Scientist: How does a small helical binder hold on to a surface that mixes exposed hydrocarbon with both kinds of charge? That is the problem at this site on a flavodoxin family protein from Oceanispirochaeta, and our starting point is a 66-residue minibinder.

Target sequence: MSVCIVLAHGDSSSLSSQVFLELNAVLESKGVEVLKQNLYKDEFDPVLPLDELKRRMSLDPLVSRYSIELGLSDRVIIIHPDWWSGPPAILKGWVDRLFRPGTAYDEVRDFPGDEAEFIPLLSGKRVDVVVLSHRDVSSESLQKFWQDDVFGWCGVVDFELHHLSGIGAKEAGEIGAWKRSLVRKLSGVS

Starting binder: ATDEEVEEILDLLDQAWELSGKNGEFPFSPSSSSSSAVSERRDELLAALSNYLGPEVIEEIKEALQ

This is the structural model for those sequences.
């Protein structure tokens, strides 16, 4: 079993980064193979260049590595802050650059000139998305984006969004308890 | 690692985050993390974590605490 963990926060002391680090630590202590995609630390380039629109593969070695890791993983955990009811730009770029034909879906034709059939390629994976919102806001738009528009379209049926909102008004103890419960849940500790 | 060992790992990490002022805090309240007493306690927590975790993970934790 392998787990791909994606982090989209540049501040190593942030709650997002703490969740990422704690999951890495616990899963590795349990002998789980963890494939780490720390987008800011890896300096991931989020802009899909024009020449990649014309190709099935990226010429960027990091995009290629991330794509292979996504394809090989049994589970995907994505951790990001809520910035303007969406993911950070670098994480949206991760979707733009990785969710391409041959990686997250494919298009096939029986004969030249036929319309392409859409083939989801992420079926059978478990996906968890962790979203951290400073304000007390709904996760409804992020739920639809991740579950329906990104992963669901690509065949994922086993999906959960984990949302902590109103962080700016919560006590440190409450935030810490939520983090502990989340890490236990996602690392398989009862 | 057993479930009990995982709880020990998480307890040690909670202590480390609290020591550095980073226990999921909003708002941020900076404190000196370079004091001699704070540095000694941080090193003790990292040493305890090393009983469960490999050196690569320990370095990641150490970087995050700085």
């Amino acid at each position: 079993m392998s787990v791909c963990i994606v982090l989209a926060h540049g501040d190593s002391s942030s709650l997002s980064s703490q969740v990422f680090l704690e999951l890495n630590a616990v899963l590795e202590s349990k002998g789980v193979e963890v494939l780490k995609q720390n987008l800011y630390k890896d300096e991931f380039d989020p802009v899909l260049p024009l020449d990649e629109l014309k190709r099935r593969m990226s010429l960027d070695p990091l995009v290629s590595r991330y794509s292979i890791e996504l394809g090989l993983s049994d589970r995907v955990i994505i951790i990001h802050p809520d910035w303007w009811s969406g993911p950070p730009a670098i994480l949206k770029g991760w979707v733009d650059r990785l969710f391409r034909p041959g990686t997250a879906y494919d298009e096939v034709r029986d004969f030249p000139g036929d319309e392409a059939e859409f083939i989801p390629l992420l079926s059978g994976k478990r996906v968890d998305v962790v979203v951290l919102s400073h304000r007390d806001v709904s996760s409804e738009s992020l739920q639809k984006f991740w579950q329906d528009d990104v992963f669901g379209w690509c065949g994922v049926v086993d999906f959960e969004l984990h949302h902590l909102s109103g962080i700016g008004a919560k006590e440190a103890g409450e935030i810490g308890a939520w983090k502990r419960s989340l890490v236990r849940k996602l690392s398989g500790v009862s | 690692a057993t479930d009990e060992e995982v709880e020990e790992i998480l307890d040690l990490l909670d202590q480390a985050w609290e020591l550095s002022g980073k226990n999921g805090e909003f708002p941020f309240s900076p404190s000196s993390s370079s004091s001699s007493a704070v540095s000694e306690r941080r090193d003790e927590l990292l040493a305890a974590l090393s009983n469960y975790l490999g050196p690569e993970v320990i370095e990641e934790i150490k970087e995050a605490l700085q």

Colleague: The site is mostly helical. The target presents nonpolar L21, A25, V26 and V183, acidic E22, and basic K36, K41, R180 and R184. The binder lays its first helix across V26 and the arginines, while its third helix reaches the lysines. Every structure and binding effect we discuss is computed, and none is measured.

Scientist: What does L65V do, near the end of the binder's third helix?

Colleague: Predicted affinity rises, and this variant becomes the current lead. Neither leucine nor the smaller valine keeps steady contact with the target, so the contacts don't explain the gain.

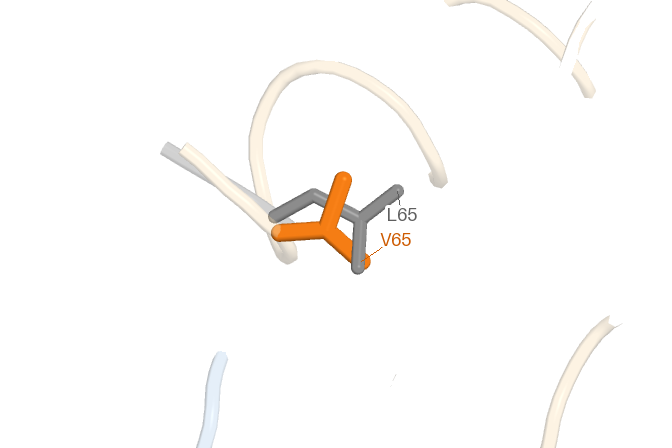
The L65V site, with no target residue near enough to draw; close-ups show the old side chain in gray, the new one in orange and target residues in blue. Each close-up shows one of several predicted models, with close polar atoms joined by dashes; the description keeps to bonds found in a majority of the models.

Scientist: What about L10W in the first helix, together with V57R in the third?

Colleague: Predicted affinity falls sharply, and the binder has no reliable placement. In the current lead, L10 nestles among the target's E22, V26, R180 and V183, while V57 rests on the target's A25 and E28. Tryptophan may be too bulky, or arginine may spoil a nonpolar contact, but this pair can't separate those explanations.

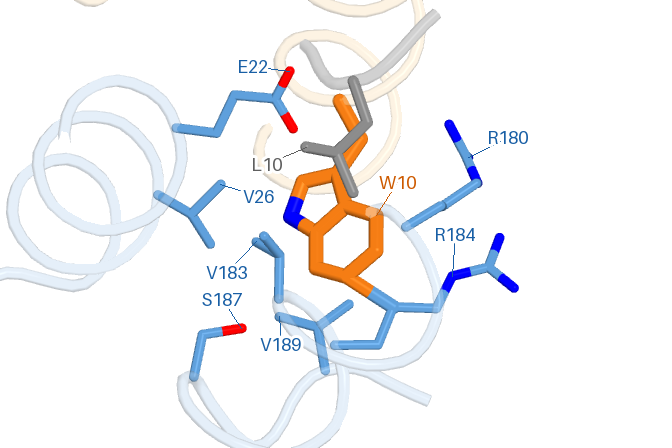
L10W with target residues including E22, V26, R180 and V183.

Scientist: And V6H, in the first helix?

Colleague: There is a large fall in predicted affinity, with no dependable bound arrangement. V6 normally fits against the target's V26, K30 and V189. A compact hydrocarbon suits those valines, and I infer that histidine's larger, polar ring fits poorly between them.

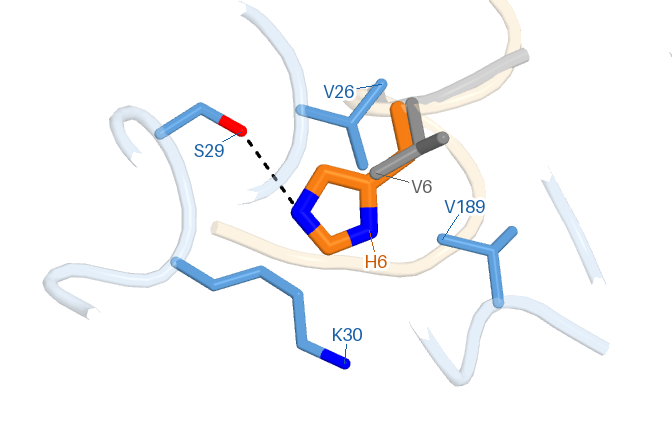
V6H beside the target's V26, S29, K30 and V189.

Scientist: How does K22R fare, in the loop after that helix?

Colleague: Predicted affinity is about the same, so the current lead stays. Like lysine, arginine leans on the target's S13 and keeps a backbone hydrogen bond with the target's Q18. One long, positive side chain seems able to replace the other. The binder's E25 also picks up contact with the target's I167, without evident benefit.

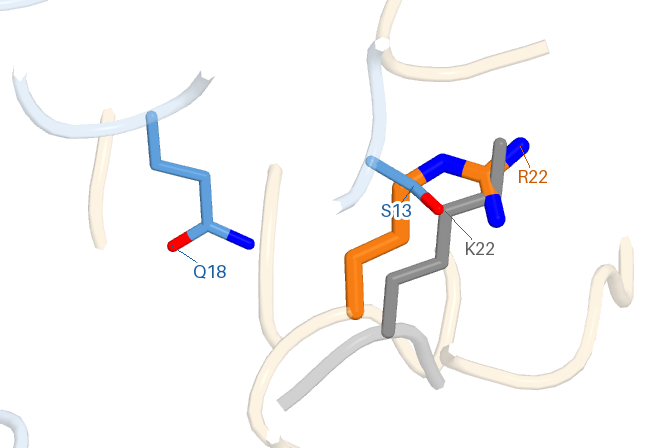
K22R with the target's S13 and Q18.

Scientist: And K22P at the same position?

Colleague: Here predicted affinity falls. Proline loses both the contact with the target's S13 and the hydrogen bond with its Q18. It has a short ring, restricts the backbone and lacks an amide hydrogen, so it probably can't offer the reach or loop geometry that lysine and arginine share.

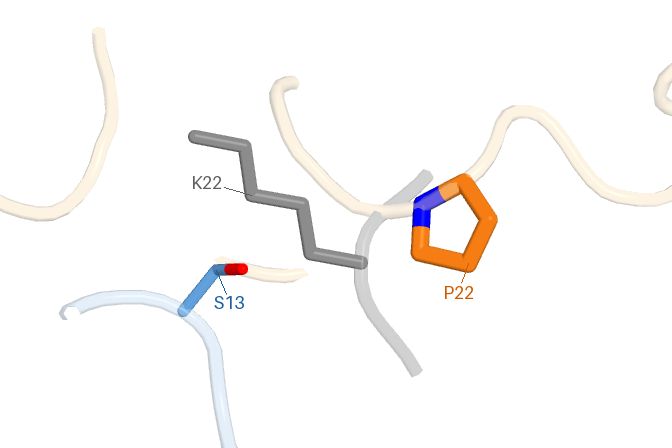
K22P near the target's S13.

Scientist: What happens with D3H, E7K, L10F and K22L together?

Colleague: Predicted affinity falls steeply, and where the binder sits becomes uncertain. In the current lead, D3 touches the target's V189, and E7 forms salt bridges with its R180 and R184. Lysine at position 7 would face like charges. But the variant also puts a ring in place of the tightly surrounded L10 and changes the loop contact at K22, so no single edit can take the blame.

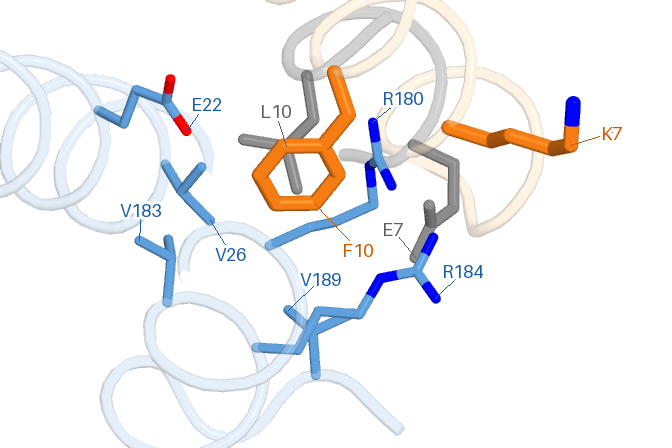
L10F and E7K with target residues including V26, R180, V183 and R184.

Scientist: What does L10Y do alone?

Colleague: It causes a large fall in predicted affinity and leaves no trustworthy pose. This isolates position 10, where leucine meets the target's V26 and V183 and the side chains of its E22 and R180. That space probably can't accommodate a broad, rigid ring, which would also fit the tryptophan and phenylalanine variants.

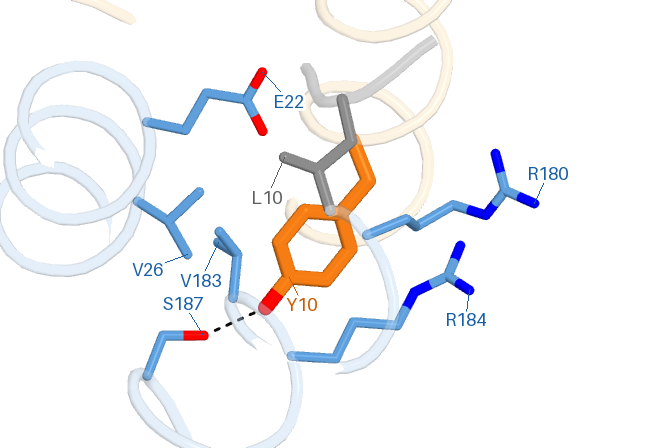
L10Y among target residues including E22, V26, R180 and V183.

Scientist: How about I9V, L13N, Y52R and E60D, spread over all three helices?

Colleague: Predicted affinity falls a long way, and the complex is unresolved. The binder's I9 only grazes the target's V26 and S29, and Y52 only grazes that serine. More substantially, L13 lies against the target's E22, and E60 pairs with its K36. Asparagine removes nonpolar surface and aspartate shortens an acid's reach. Either might matter, as might changes to the binder's own fold.

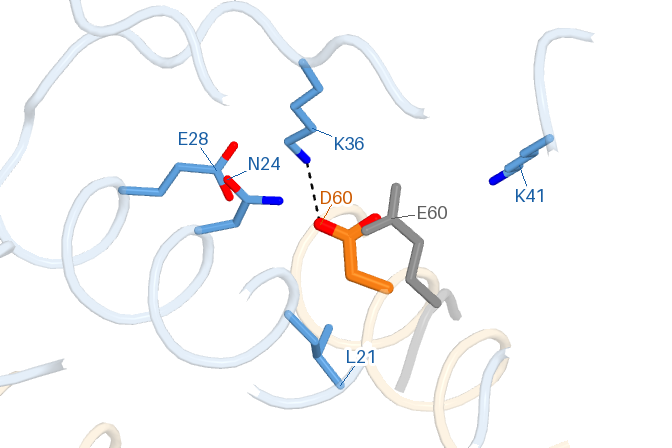
E60D with target residues including K36 and K41.

Scientist: What about E25K in the loop, with V57L in the third helix?

Colleague: Predicted affinity rises, and both edits enter the current lead. Valine touches the target's A25 and E28, and the longer leucine keeps those contacts while reaching the target's N24. Binder position 25 has no steady partner before or after, and the binder's I61 loses contact with the target's L21. Broader packing at position 57 is a plausible reason, though the charge reversal could contribute.

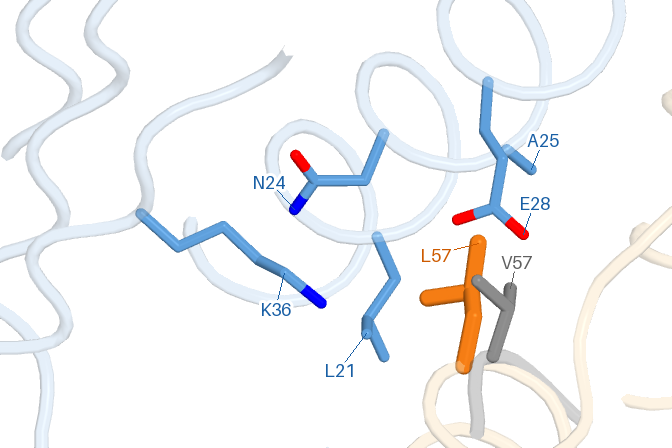
V57L with target residues including N24, A25 and E28.

Scientist: What comes of A1F, I9L, L13H and L53H?

Colleague: A steep fall in predicted affinity, with no convincing docked structure. In the current lead, A1 touches the target's S29 and shares a backbone hydrogen bond with it, while I9 brushes the target's A25 and S29. L13 and L53 cover the target's E22 and A25, respectively. Replacing those leucines with polar rings may disrupt the packing, although no edit is isolated.

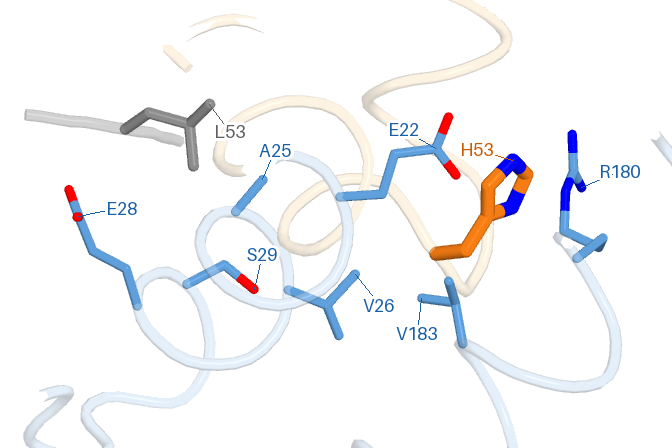
L53H, with the variant laid onto the earlier design's pose, near target residues including A25, E28 and S29.

Scientist: And the combination E7D, L13M, N23I and E60H?

Colleague: Predicted affinity holds roughly steady, so none is carried forward. D7 keeps the salt bridges to the target's R180 and R184. Flexible M13 extends from the target's E22 to its L21 and A25. I23 loses asparagine's faint contact with the target's A172, and H60 gives up the bridge to its K36 to rest against its K41. The binder's D14 also gains a bridge to the target's K179. Gains and losses may cancel, or each may be small.

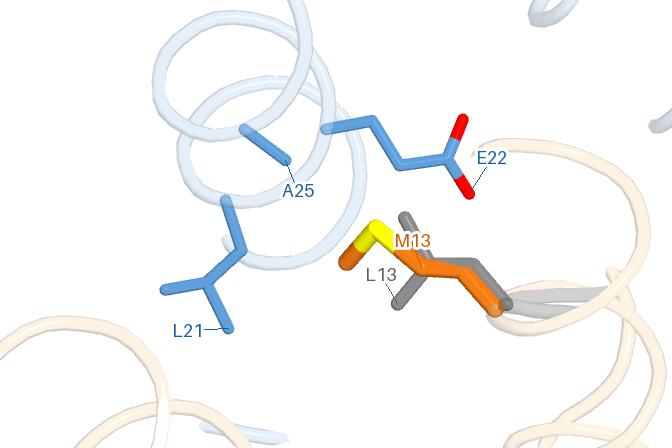
L13M with the target's L21, E22 and A25.

Scientist: What about F26L in the loop and A64E in the third helix?

Colleague: Predicted affinity falls. The binder's F26, which touches the target's H134 in the starting design, has no steady partner in the current lead, and leucine finds none either. E64 turns alanine's packing against the target's S12 into a hydrogen bond. Elsewhere, the binder's K22 bonds to that serine, D14 pairs with the target's K179, and I61 again touches the target's L21. These added contacts don't explain the fall.

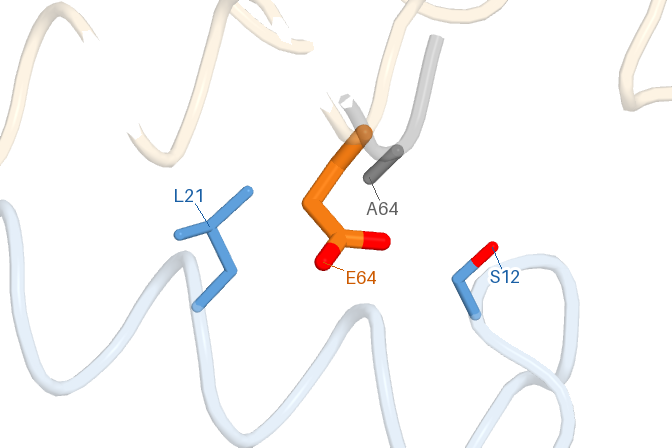
A64E with the target's S12 and L21.

Scientist: How does L13K alone turn out?

Colleague: Predicted affinity falls heavily, and no binding position can be trusted. L13 lies against the target's E22, so lysine might look like a natural partner. Yet packing against a glutamate doesn't guarantee the geometry for a salt bridge, and burying a charge is costly. I infer that this position needs nonpolar character, consistent with methionine being tolerated and with the asparagine and histidine variants faring poorly.

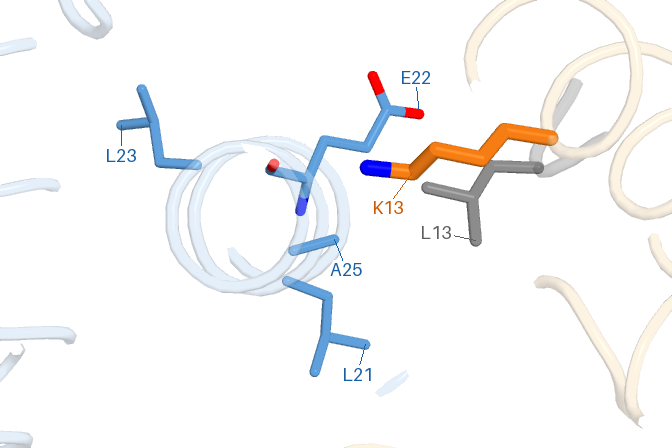
L13K, laid onto the earlier design's pose, with the target's L21, E22, L23 and A25.

Scientist: What does E7K do when paired with N23L?

Colleague: Again predicted affinity falls sharply, and the binder's placement is unclear. E7 bridges the target's R180 and R184, whereas N23 only skims its A172. Repulsion between lysine and the arginines is the likelier cause, since a variant with isoleucine at position 23 is tolerated. Still, E7K appears only alongside other edits.

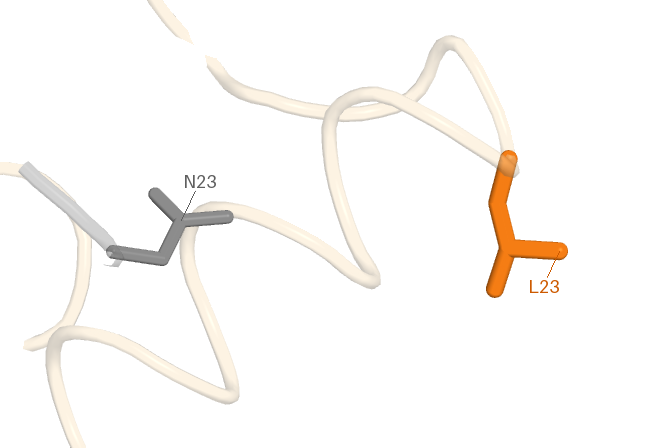
N23L, laid onto the earlier design's pose, with no target residue close enough to draw.

Scientist: And A1I, at the binder's amino terminus?

Colleague: Predicted affinity is essentially unchanged, and the edit isn't kept. Isoleucine touches the target's S29 and K30 but loses alanine's backbone hydrogen bond with S29. The bridge from the binder's D14 to the target's K179 also appears. The chain end seems to have room for more bulk without profiting from it.

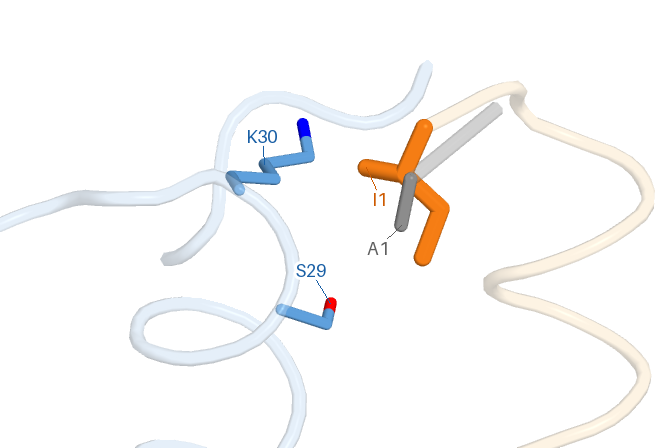
A1I beside the target's S29 and K30.

Scientist: What about E7D, A16L, F26G and F28R together?

Colleague: Predicted affinity rises, and the current lead takes on all four. The shorter D7 keeps the salt bridge to the target's R184 but loses the one to its R180. Binder positions 16, in the first helix, and 26 and 28, in the loop, have no steady target contact before or after. The contacts don't account for the gain. A change in the binder's own shape is possible, but no edit earns individual credit.

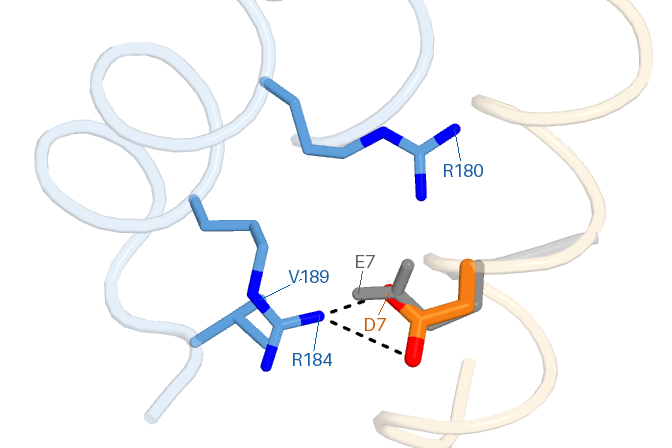
E7D with the target's R180, R184 and V189.

Scientist: How do L10H and W17Q fare, both in the first helix?

Colleague: The fall in predicted affinity is large, and no credible pose emerges. L10 fills the space among the target's E22, V26, R180 and V183. W17 rests on the target's Q18 and hydrogen bonds to its E22. Glutamine can form hydrogen bonds but lacks tryptophan's broad surface, and histidine puts another ring at position 10. Either edit could be responsible.

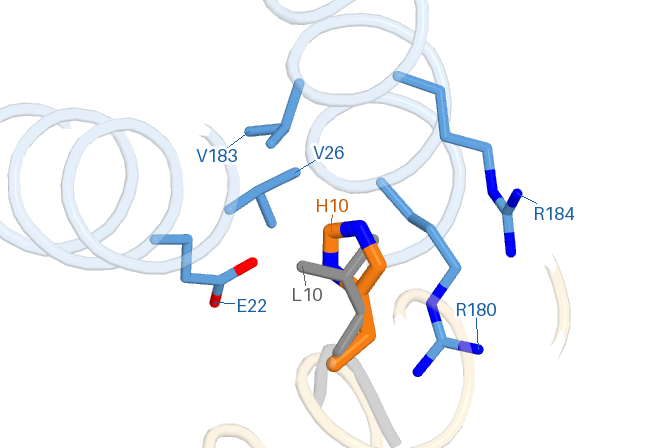
L10H among the target's E22, V26, R180, V183 and R184.

Scientist: What does N23G do in the loop?

Colleague: Predicted affinity stays about level, so the current lead stands. Glycine loses the marginal contact with the target's A172, and the binder's D14 pairs with the target's K179. The asparagine side chain seems to contribute little.

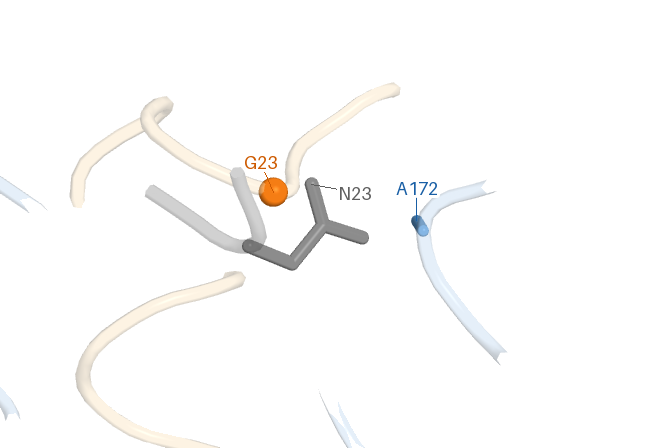
N23G near the target's A172.

Scientist: Which design is best overall?

Colleague: The one carrying E7D, A16L, E25K, F26G, F28R, V57L and L65V. Its predicted affinity is far above that of the start, and its interface is modelled with confidence. In this structure the binder's K25 hydrogen bonds to the backbone of the target's K170 and touches its E171 and A172, while the backbone of the binder's G54 bonds to the target's E28.

Final binder: ATDEEVDEILDLLDQLWELSGKNGKGPRSPSSSSSSAVSERRDELLAALSNYLGPELIEEIKEAVQ

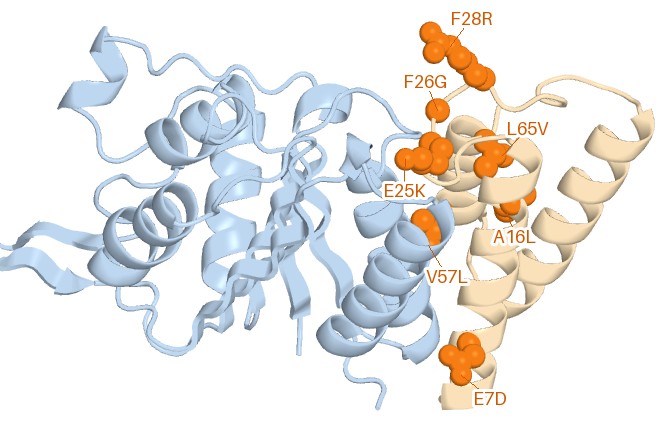
The final complex, with the target in pale blue, the binder in pale orange and side chains that differ from the start as orange spheres.

Scientist: So what does this target want from a binder?

Colleague: The predictions favor a first helix with a fitted nonpolar face: valine at position 6 against the target's V26 and V189, leucine at 10 against its V26 and V183, and leucine or perhaps methionine at 13 beside its E22. Acids at binder positions 7, 11 and 14 meet the target's R180 and R184, and W17 meets its Q18 and E22, though none of these is tested alone.

Beyond that helix, they favor lysine or arginine at binder position 22. The best design also has leucines at 53 and 57 over the target's A25, and glutamates at 60 and 63 facing its K36 and K41. The predictions argue against rings at 10, histidine at 6, lysine at 13, proline at 22 and probably positive charge at 7. Added contacts alone don't ensure higher predicted affinity, and positions with no steady target contact, such as 65, can still matter.